Substitutions in a minibinder against ycf16

The target is the probable ATP-dependent transporter ycf16 from Cyanophora paradoxa.

Target sequence: MSTEKTKILEVKNLKAQVDGTEILKGVNLTINSGEIHAIMGPNGSGKSTFSKILAGHPAYQVTGGEILFKNKNLLELEPEERARAGVFLAFQYPIEIAGVSNIDFLRLAYNNRRKEEGLTELDPLTFYSIVKEKLNVVKMDPHFLNRNVNEGFSGGEKKRNEILQMALLNPSLAILDETDSGLDIDALRIVAEGVNQLSNKENSIILITHYQRLLDYIVPDYIHVMQNGRILKTGGAELAKELEIKGYDWLNELEMVKK

Starting binder sequence: DDDDDEDEEEIKEEFVKFMKEVFKGALKSSGMSAEQIEKIVDYIDEQEKKHDDLEELFENLFDFLFYIMLYIVPDAKERRKAFKKLRKFFKRR

Structure prediction before any mutation:
């Protein structure tokens, strides 16, 4: 008995620019439900531009190609409509709000989503039970729920709080852009374990990173190597080791052969 | 002359003022108190001081706006309005 994978994201010849400069020069990518994909490449390769385009960042303009999310044209959706459709983008710099406890913020966000879906708001005790269960995903001490949103958190604690938000929202496509995160090894490990616990057959994850180290903890189904606005090579998880040994200079050779 | 550095500082100041107005408007429907809204607006001023590079400031405040719209603003019309205003700002640039 075969189970056919469902396409969740299909990117066809995507071209994009910022401030008149073409950055994405024809990106092709297909992601099926349940898959973990990593996009790697040197700084300036276009990988962060790709995440911005998926999120709907207004400074980045699509100049060609197509993006289908759940068989609908993603480019017709405003950024918040993409989020409500199931796209989650992990932010590097979450807000810090003095005077608003983390639990109050999370409850407000969760109940606002429920209200939009036509569901009743959860009472505080029921909501706390849901959040408490999700704290285990990120090994987060409950006392962080009583502190103000991200105020005084380390970078690792902020990232764990972001994965907690992912756990509560249960997105169908999560984009984790880690281009400049300076997490220590312990924080990286906890974040990665949380992501792995949340991964299942019905969701998909895009890791955007230039750190091979992250991929030791979140093992992708596919690695895509991007340079000069194009995906030059796609492979399995072993491609990360190849890049570690050969470096990105090897991609210049690949580009010349493909001309 | 379009490459004046003083023009970039003026654009930065205009963007910050614009973003503060967008956040103040959208957050009124959030259930947050005026004091909580003011703290969020203070964050925008802090990011202006932290980021000299205009592109980094735009990216940071877009991510912040996206985050707020995802979690805090329940009214879909207000969320859409905020992003339309932002897109119009970038078109004028």
């Amino acid at each position: 008995m075969s189970t056919e994978k469902t396409k969740i994201l299909e990117v066809k010849n995507l071209k994009a620019q910022v401030d008149g400069t073409e950055i994405l020069k024809g990106v092709n990518l297909t992601i099926n439900s349940g898959e973990i994909h990593a996009i790697m490449g040197p700084n300036g390769s276009g990988k962060s531009t790709f995440s911005k385009i998926l999120a709907g960042h207004p400074a980045y303009q699509v100049t060609g190609g197509e993006i289908l999310f759940k068989n609908k044209n993603l480019l017709e959706l405003e950024p918040e409509e993409r989020a409500r459709a199931g796209v989650f983008l992990a932010f590097q710099y979450p807000i810090e709000i003095a005077g608003v406890s983390n639990i109050d913020f999370l409850r407000l966000a969760y109940n606002n989503r429920r209200k939009e879906e036509g569901l009743t708001e959860l009472d505080p005790l029921t909501f706390y039970s849901i959040v408490k269960e999700k704290l285990n995903v990120v090994k987060m001490d409950p006392h962080f729920l009583n502190r103000n949103v991200n105020e005084g958190f380390s970078g690792g604690e902020k990232k764990r709080n972001e994965i907690l938000q992912m756990a509560l929202l249960n997105p169908s496509l999560a984009i984790l852009d880690e281009t400049d995160s300076g997490l220590d090894i312990d924080a990286l490990r906890i974040v990665a374990e949380g992501v792995n616990q949340l991964s299942n057959k019905e969701n998909s994850i895009i890791l955007i990173t230039h750190y091979q180290r992250l991929l030791d903890y979140i093992v992708p189904d596919y690695i895509h190597v991007m340079q000069n606005g194009r995906i030059l090579k796609t492979g399995g998880a072993e491609l990360a080791k190849e890049l570690e040994i050969k470096g990105y200079d090897w991609l210049n050779e690949l580009e010349m052969v493909k001309k | 002359d379009d490459d004046d550095d003083e023009d970039e500082e003026e654009i930065k100041e205009e963007f910050v003022k614009f973003m503060k107005e967008v956040f103040k408007g959208a957050l009124k429907s959030s259930g947050m108190s005026a004091e909580q809204i003011e703290k969020i607006v203070d964050y925008i001023d802090e990011q202006e001081k932290k980021h000299d590079d205009l592109e980094e400031l735009f990216e940071n405040l877009f991510d912040f706006l996206f985050y707020i719209m995802l979690y805090i603003v329940p009214d879909a019309k207000e969320r859409r309005k905020a992003f339309k205003k932002l897109r119009k700002f970038f078109k004028r640039r």

Every structure and outcome described here comes from computational prediction rather than measurement.

Trial 1 puts glutamine in place of Tyr43, in the binder's second helix, and predicted affinity is higher. The tyrosine only grazes target Tyr93, Pro94 and Ile95, whereas the glutamine hydrogen bonds to the backbone of target Glu96 and Ala98. An amide can both donate and accept hydrogen bonds, which probably suits this loop better than a loosely placed ring. Binder Lys39 loses its contact with target Ala98, but the exchange is favorable overall, and this variant becomes the working design.

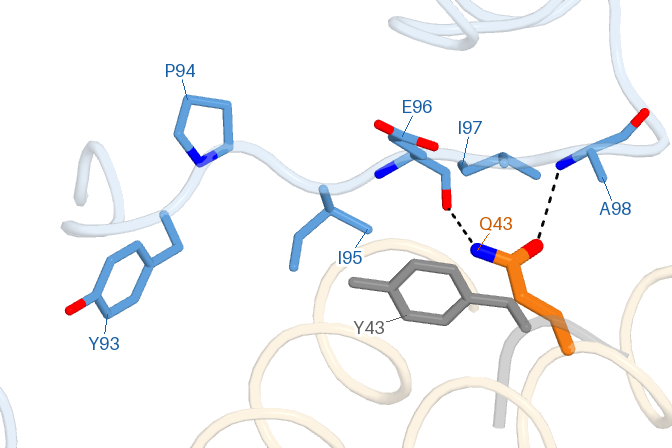
Glutamine (orange) in place of binder Tyr43 (gray), with target residues Tyr93 through Ala98 in blue. Dashes in these pictures mark polar contacts in a single prediction; the text goes by what most predictions agree on, which may be fewer bonds.

Trial 2 combines leucine in place of Met32, in a binder loop, with tyrosine in place of Phe66, in the third helix. Predicted affinity is higher than for the working design. Leu32 rests against target Val100, which the methionine hardly reaches. Tyr66 keeps the contacts with target Pro79 and Phe91 and adds Leu89, although binder Leu70 loses a backbone hydrogen bond to target Arg84. Fuller nonpolar packing is a plausible cause, but neither substitution can be credited alone. Both are carried forward.

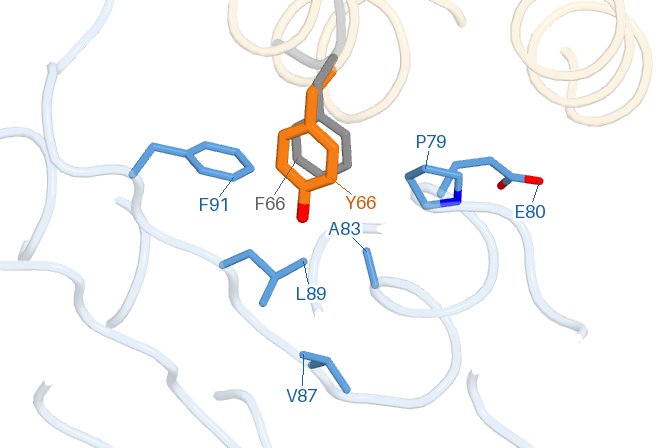
Tyrosine in place of binder Phe66, with target Pro79, Leu89 and Phe91.

With lysine in place of Gln43 and asparagine in place of Arg79, the binder in trial 3 has lower predicted affinity. Lys43 trades the glutamine's backbone hydrogen bonds for a salt bridge to target Glu96. In the binder's fourth helix, Asn79 still touches target Glu80 but, being neutral, cannot keep the arginine's salt bridges to Glu80 and Glu116. These losses may outweigh the relief of removing a positive charge near target Arg84. Neither substitution is kept.

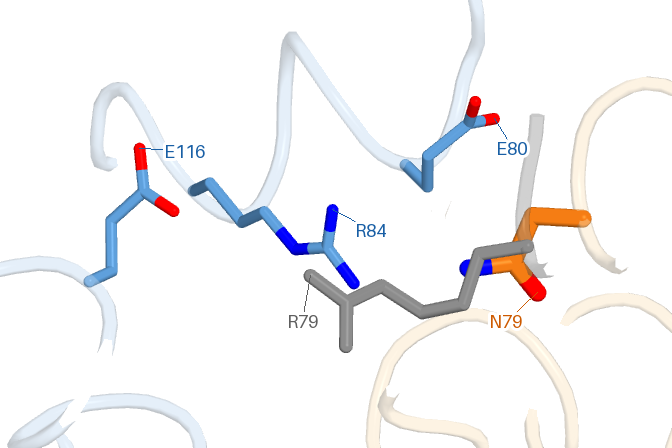
Asparagine in place of binder Arg79, with target Glu80, Arg84 and Glu116.

Trial 4 tries methionine in place of Phe62 and asparagine in place of Tyr67, both in the binder's third helix. The result is a far lower predicted affinity. Met62 stays against target His57 and Pro58 but loses Pro79. Where Tyr67 spans target Phe91, Ile95 and Phe105, the asparagine reaches only Phe91. A small polar side chain probably covers this hydrophobic surface poorly, though the change at position 62 may share the cost. The working design stays as it is.

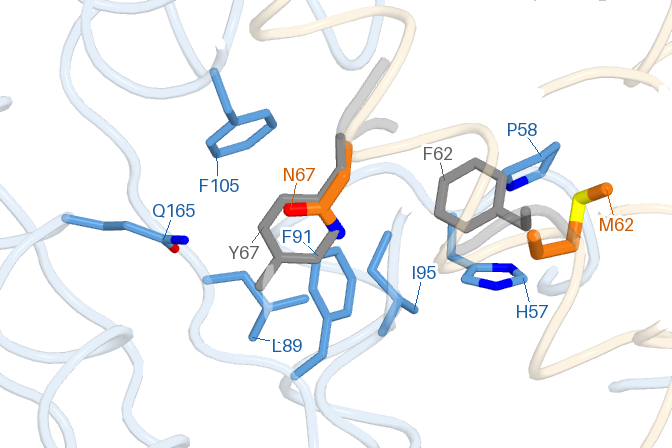
Asparagine in place of binder Tyr67 and methionine in place of binder Phe62, with target His57, Pro58, Phe91, Ile95 and Phe105.

In trial 5, the binder takes phenylalanine in place of Ser30 in its first helix and tyrosine in place of Arg80 in its fourth. Predicted affinity is much lower. Beforehand, Ser30 only brushes target Leu108, and Arg80 lies at the fringe of target Glu80 and Glu81. The variant cannot be placed on the target with confidence, so there are no reliable new contacts to explain the result. Both substitutions are dropped.

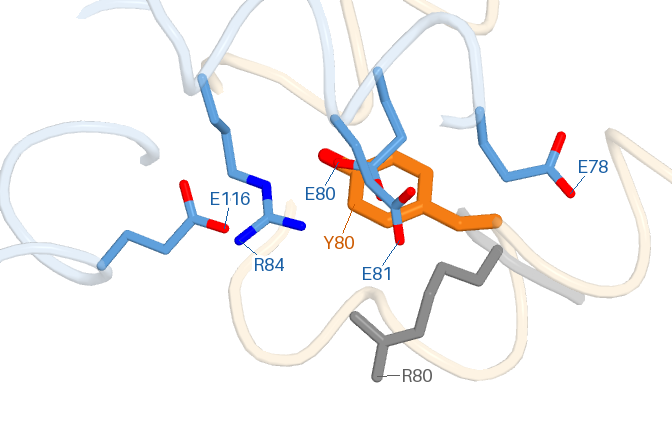
Tyrosine in place of binder Arg80, laid onto the working design's pose, with target Glu78, Glu80 and Glu81.

Trial 6 pairs tyrosine in place of Gln43 with asparagine in place of Val73, a binder loop residue, and gives lower predicted affinity. The tyrosine leans on target Ala98 but lacks the glutamine's hydrogen bonds to the backbone. Binder Gln36 also loses its hydrogen bond to target Gly99, and binder Asp63 its salt bridge to target Lys52. Position 73 scarcely meets target Asn112 with either side chain, so the lost polar contacts seem the likelier explanation. The pair is set aside.

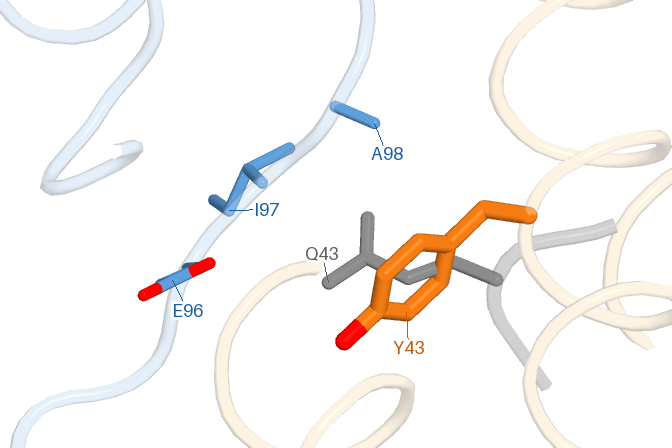
Tyrosine in place of binder Gln43, with target Glu96, Ile97 and Ala98.

Leucine in place of Phe90, in the binder's fourth helix, leaves predicted affinity about the same in trial 7. The phenylalanine lies against target Pro58 and Ala59, while the smaller leucine only skims Pro58. Elsewhere, hydrogen bonds appear from binder Asp63 to target His57 and from binder Tyr66 to the backbone of target Ala55. These may compensate, or the ring may contribute little to begin with. The working design retains Phe90.

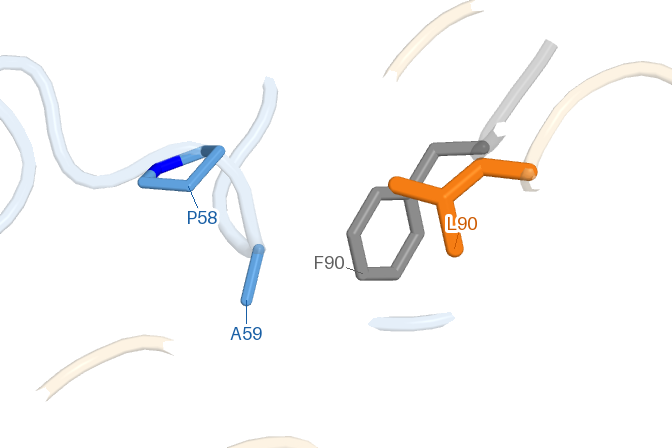
Leucine in place of binder Phe90, with target Pro58 and Ala59.

Trial 8 gives the binder leucine in place of Phe62 and methionine in place of Tyr67. Predicted affinity is essentially unchanged. Leu62 touches target His57 and Ala59, giving up Pro58 and Pro79, while Met67 reaches target Phe91, Ile95 and Phe105 just as the tyrosine does. Set beside trial 4, this suggests that position 67 needs hydrophobic reach more than an aromatic ring, although the two variants also differ at position 62. Neither substitution is adopted.

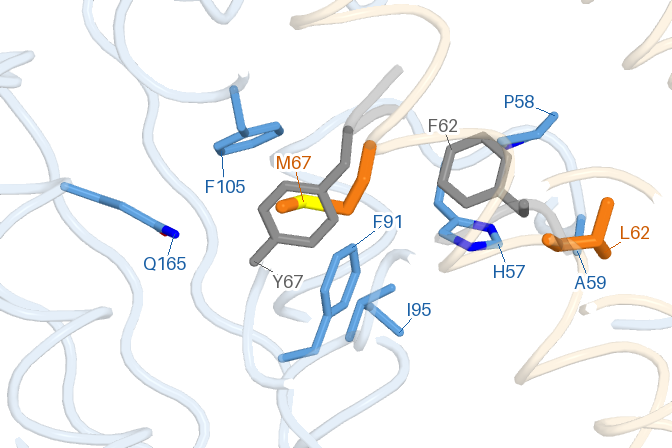
Methionine in place of binder Tyr67 and leucine in place of binder Phe62, with target His57, Ala59, Phe91, Ile95 and Phe105.

Trial 9 tests leucine in place of Lys39, in the binder's second helix, with no appreciable change in predicted affinity. Both side chains sit against target Gly99, and no other contact shifts. Lysine's hydrocarbon stem can pack much as leucine does, so its charge appears to matter little here. Lys39 stays.

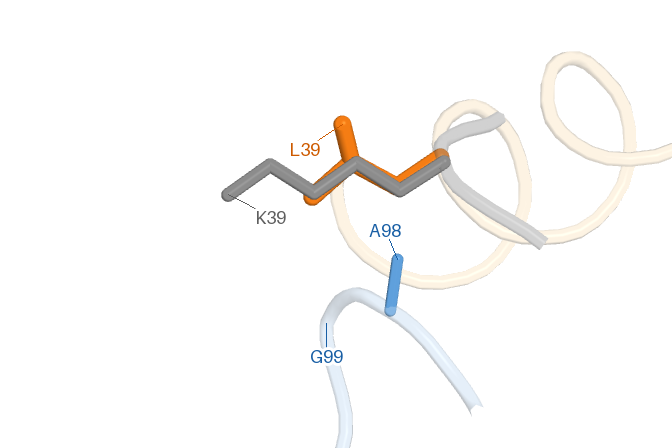
Leucine in place of binder Lys39, with target Ala98 and Gly99.

In trial 10, the same helix receives asparagine in place of Gln36 and lysine in place of Gln43. Predicted affinity comes out lower. Asn36 preserves the hydrogen bond to the backbone of target Gly99 and also nestles against that residue, while binder Lys39 loses touch with it. Lys43 again forms a salt bridge with target Glu96 at the expense of the backbone hydrogen bonds. The parallel with trial 3 suggests that this is a poor trade, and the working design keeps both glutamines.

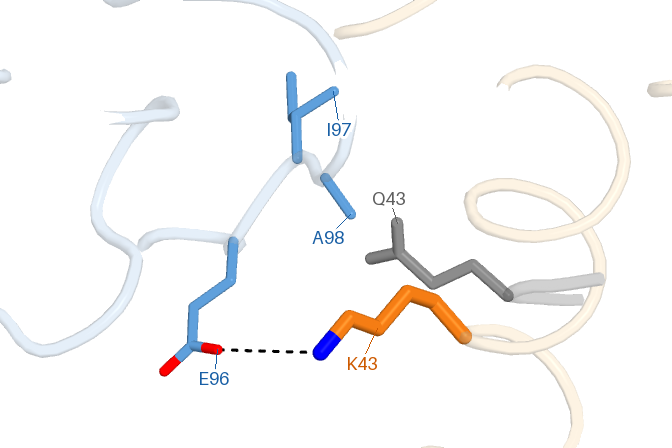
Lysine in place of binder Gln43, with target Glu96, Ile97 and Ala98.

Trial 11 introduces arginine in place of Glu13 in the binder's first helix and leucine in place of Ile72 in its third. Predicted affinity holds roughly level. Position 13 makes no consistent target contact with either charge. Leu72 keeps the contact with target Phe105 and adds Leu108, but lacks the backbone hydrogen bond to target Asn112. The site seems to accept either branched hydrophobic side chain. Neither substitution is carried forward.

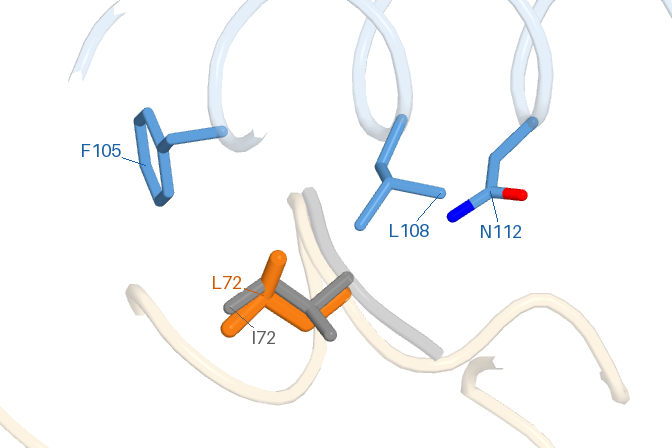
Leucine in place of binder Ile72, with target Phe105, Leu108 and Asn112.

For trial 12, the binder has tryptophan in place of Gln43 and histidine in place of Phe62, and its predicted affinity is far lower. Trp43 rests on target Ala98 without the glutamine's hydrogen bonds, and binder Ile40 loses contact with target Ile97. His62 keeps target His57 and Pro58 but exchanges Pro79 for Ala59. The missing hydrogen bonds and a more polar ring beside the prolines could both contribute, and their shares cannot be separated. The variant is discarded.

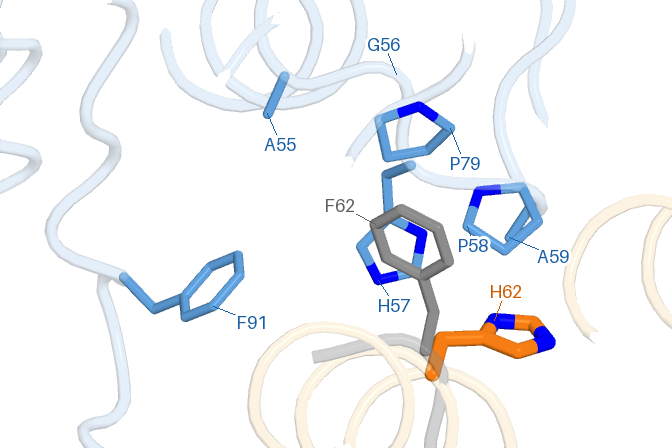
Histidine in place of binder Phe62, with target His57, Pro58, Ala59 and Pro79.

Trial 13 joins lysine in place of binder Gln43 with leucine in place of binder Phe90. Lower predicted affinity follows. This time Lys43 simply lies against target Ala98, and binder Arg79 loses its salt bridge to target Glu80. Leu90 makes only glancing contact with target Pro58 and Ala59. Because that leucine has little effect alone in trial 7, the lysine is the likely cause, probably through loss of the glutamine's backbone hydrogen bonds. The working design is unaltered.

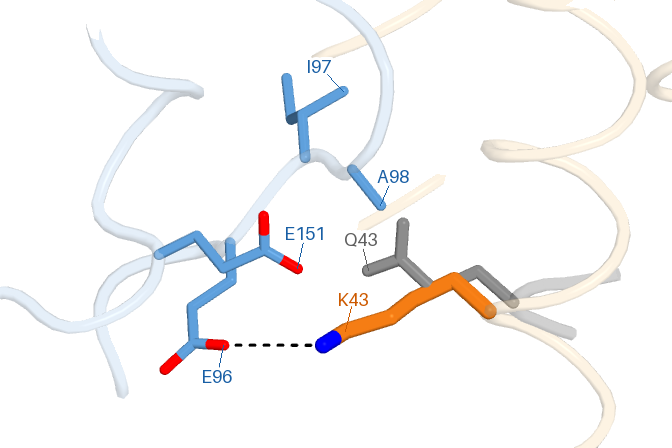
Lysine in place of binder Gln43, with target Glu96, Ile97, Ala98 and Glu151.

Trial 14 uses tyrosine in place of Asp63, in the binder's third helix, along with leucine in place of Phe90. Predicted affinity stays about where it is. The aspartate forms a salt bridge with target Lys52 and touches Phe91 and Ile95, whereas the tyrosine only grazes Lys52, His57 and Ile95. Leu90 retains target Pro58. New contacts from binder Tyr66 and Met69 to target Glu80 may offset the losses, so the salt bridge appears dispensable in this setting. Neither substitution is kept.

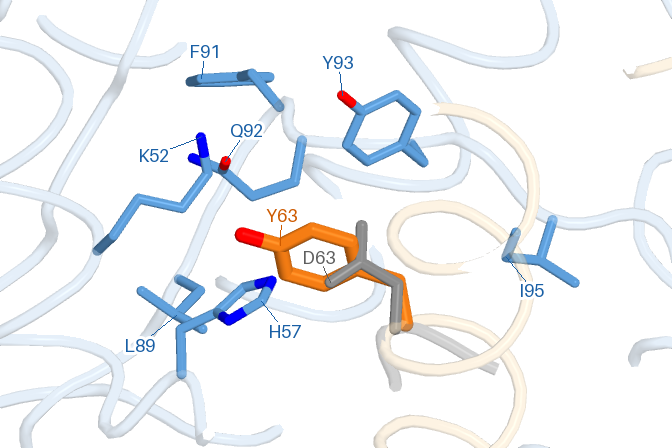
Tyrosine in place of binder Asp63, with target Lys52, His57, Phe91 and Ile95.

Trial 15 brings tyrosine in place of Phe64 in the binder's third helix and lysine in place of Arg79 in its fourth. Predicted affinity is far higher. Tyr64 keeps the contact with target Ile95 and extends to Ile97, which binder Ile40 no longer touches. Lys79 retains the salt bridge to target Glu116 and still rests on Glu80, though without a salt bridge there. Unlike the arginine, it does not hold its charge close to target Arg84. Binder Leu70 and Arg87 also gain contacts with target Pro79 and Pro58, respectively. Broader packing and reduced repulsion are both plausible causes, but neither substitution is tested alone. Both enter the working design.

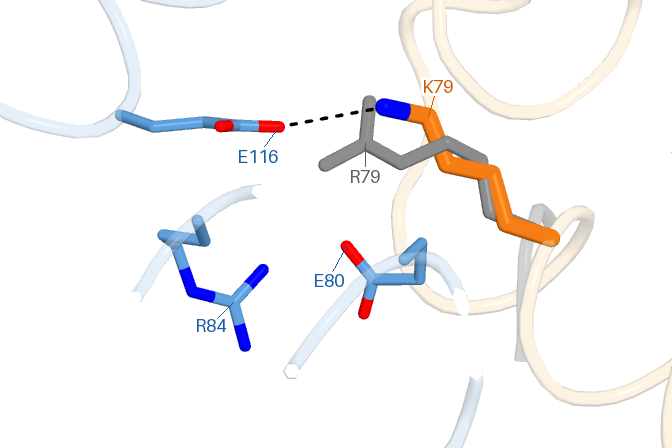
Lysine in place of binder Arg79, with target Glu80, Arg84 and Glu116.

The best design overall is the one from trial 15, carrying Leu32, Gln43, Tyr64, Tyr66 and Lys79. Its predicted affinity is far higher than the starting binder's, and its interface is modelled with confidence.

Final binder sequence: DDDDDEDEEEIKEEFVKFMKEVFKGALKSSGLSAEQIEKIVDQIDEQEKKHDDLEELFENLFDYLYYIMLYIVPDAKEKRKAFKKLRKFFKRR

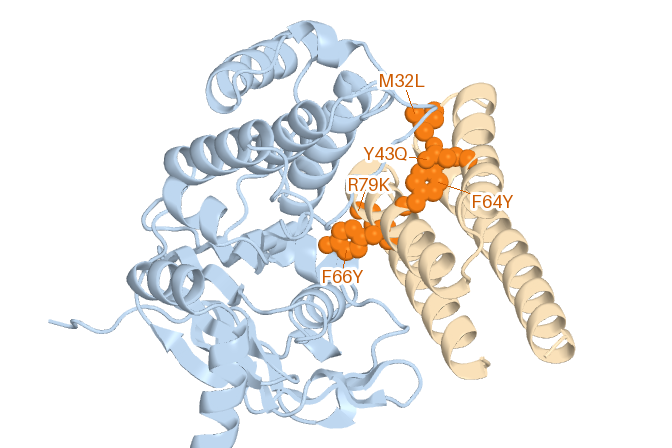
The whole final complex, with the target in pale blue, the binder in pale orange and the side chains that differ from the start as orange spheres.

The predictions favor a binder whose third helix presents a broad hydrophobic face. In the final model, binder Phe62 covers the target loop from Ala55 to Pro58, while binder Tyr64, Tyr66 and Tyr67 together cover target Pro79, Leu89, Phe91, Ile95 and Ile97. Binder Leu70, Tyr71 and Ile72 continue that face toward target Ala83, Phe105, Leu108 and Leu169. Sizeable nonpolar replacements are tolerated at binder positions 62, 67 and 72, whereas the paired substitutions that include histidine at 62 or asparagine at 67 have far lower predicted affinity.

Around that face, the predictions favor glutamine at binder position 43, where it hydrogen bonds to the backbone of target Glu96 and Ala98. Every variant with lysine or an aromatic residue there fares worse. At binder position 79, they appear to favor a positive side chain that reaches target Glu116 while staying clear of Arg84. Binder positions 13, 39, 63 and 90 tolerate the substitutions tried, but placing aromatic residues at 30 and 80 together is best avoided.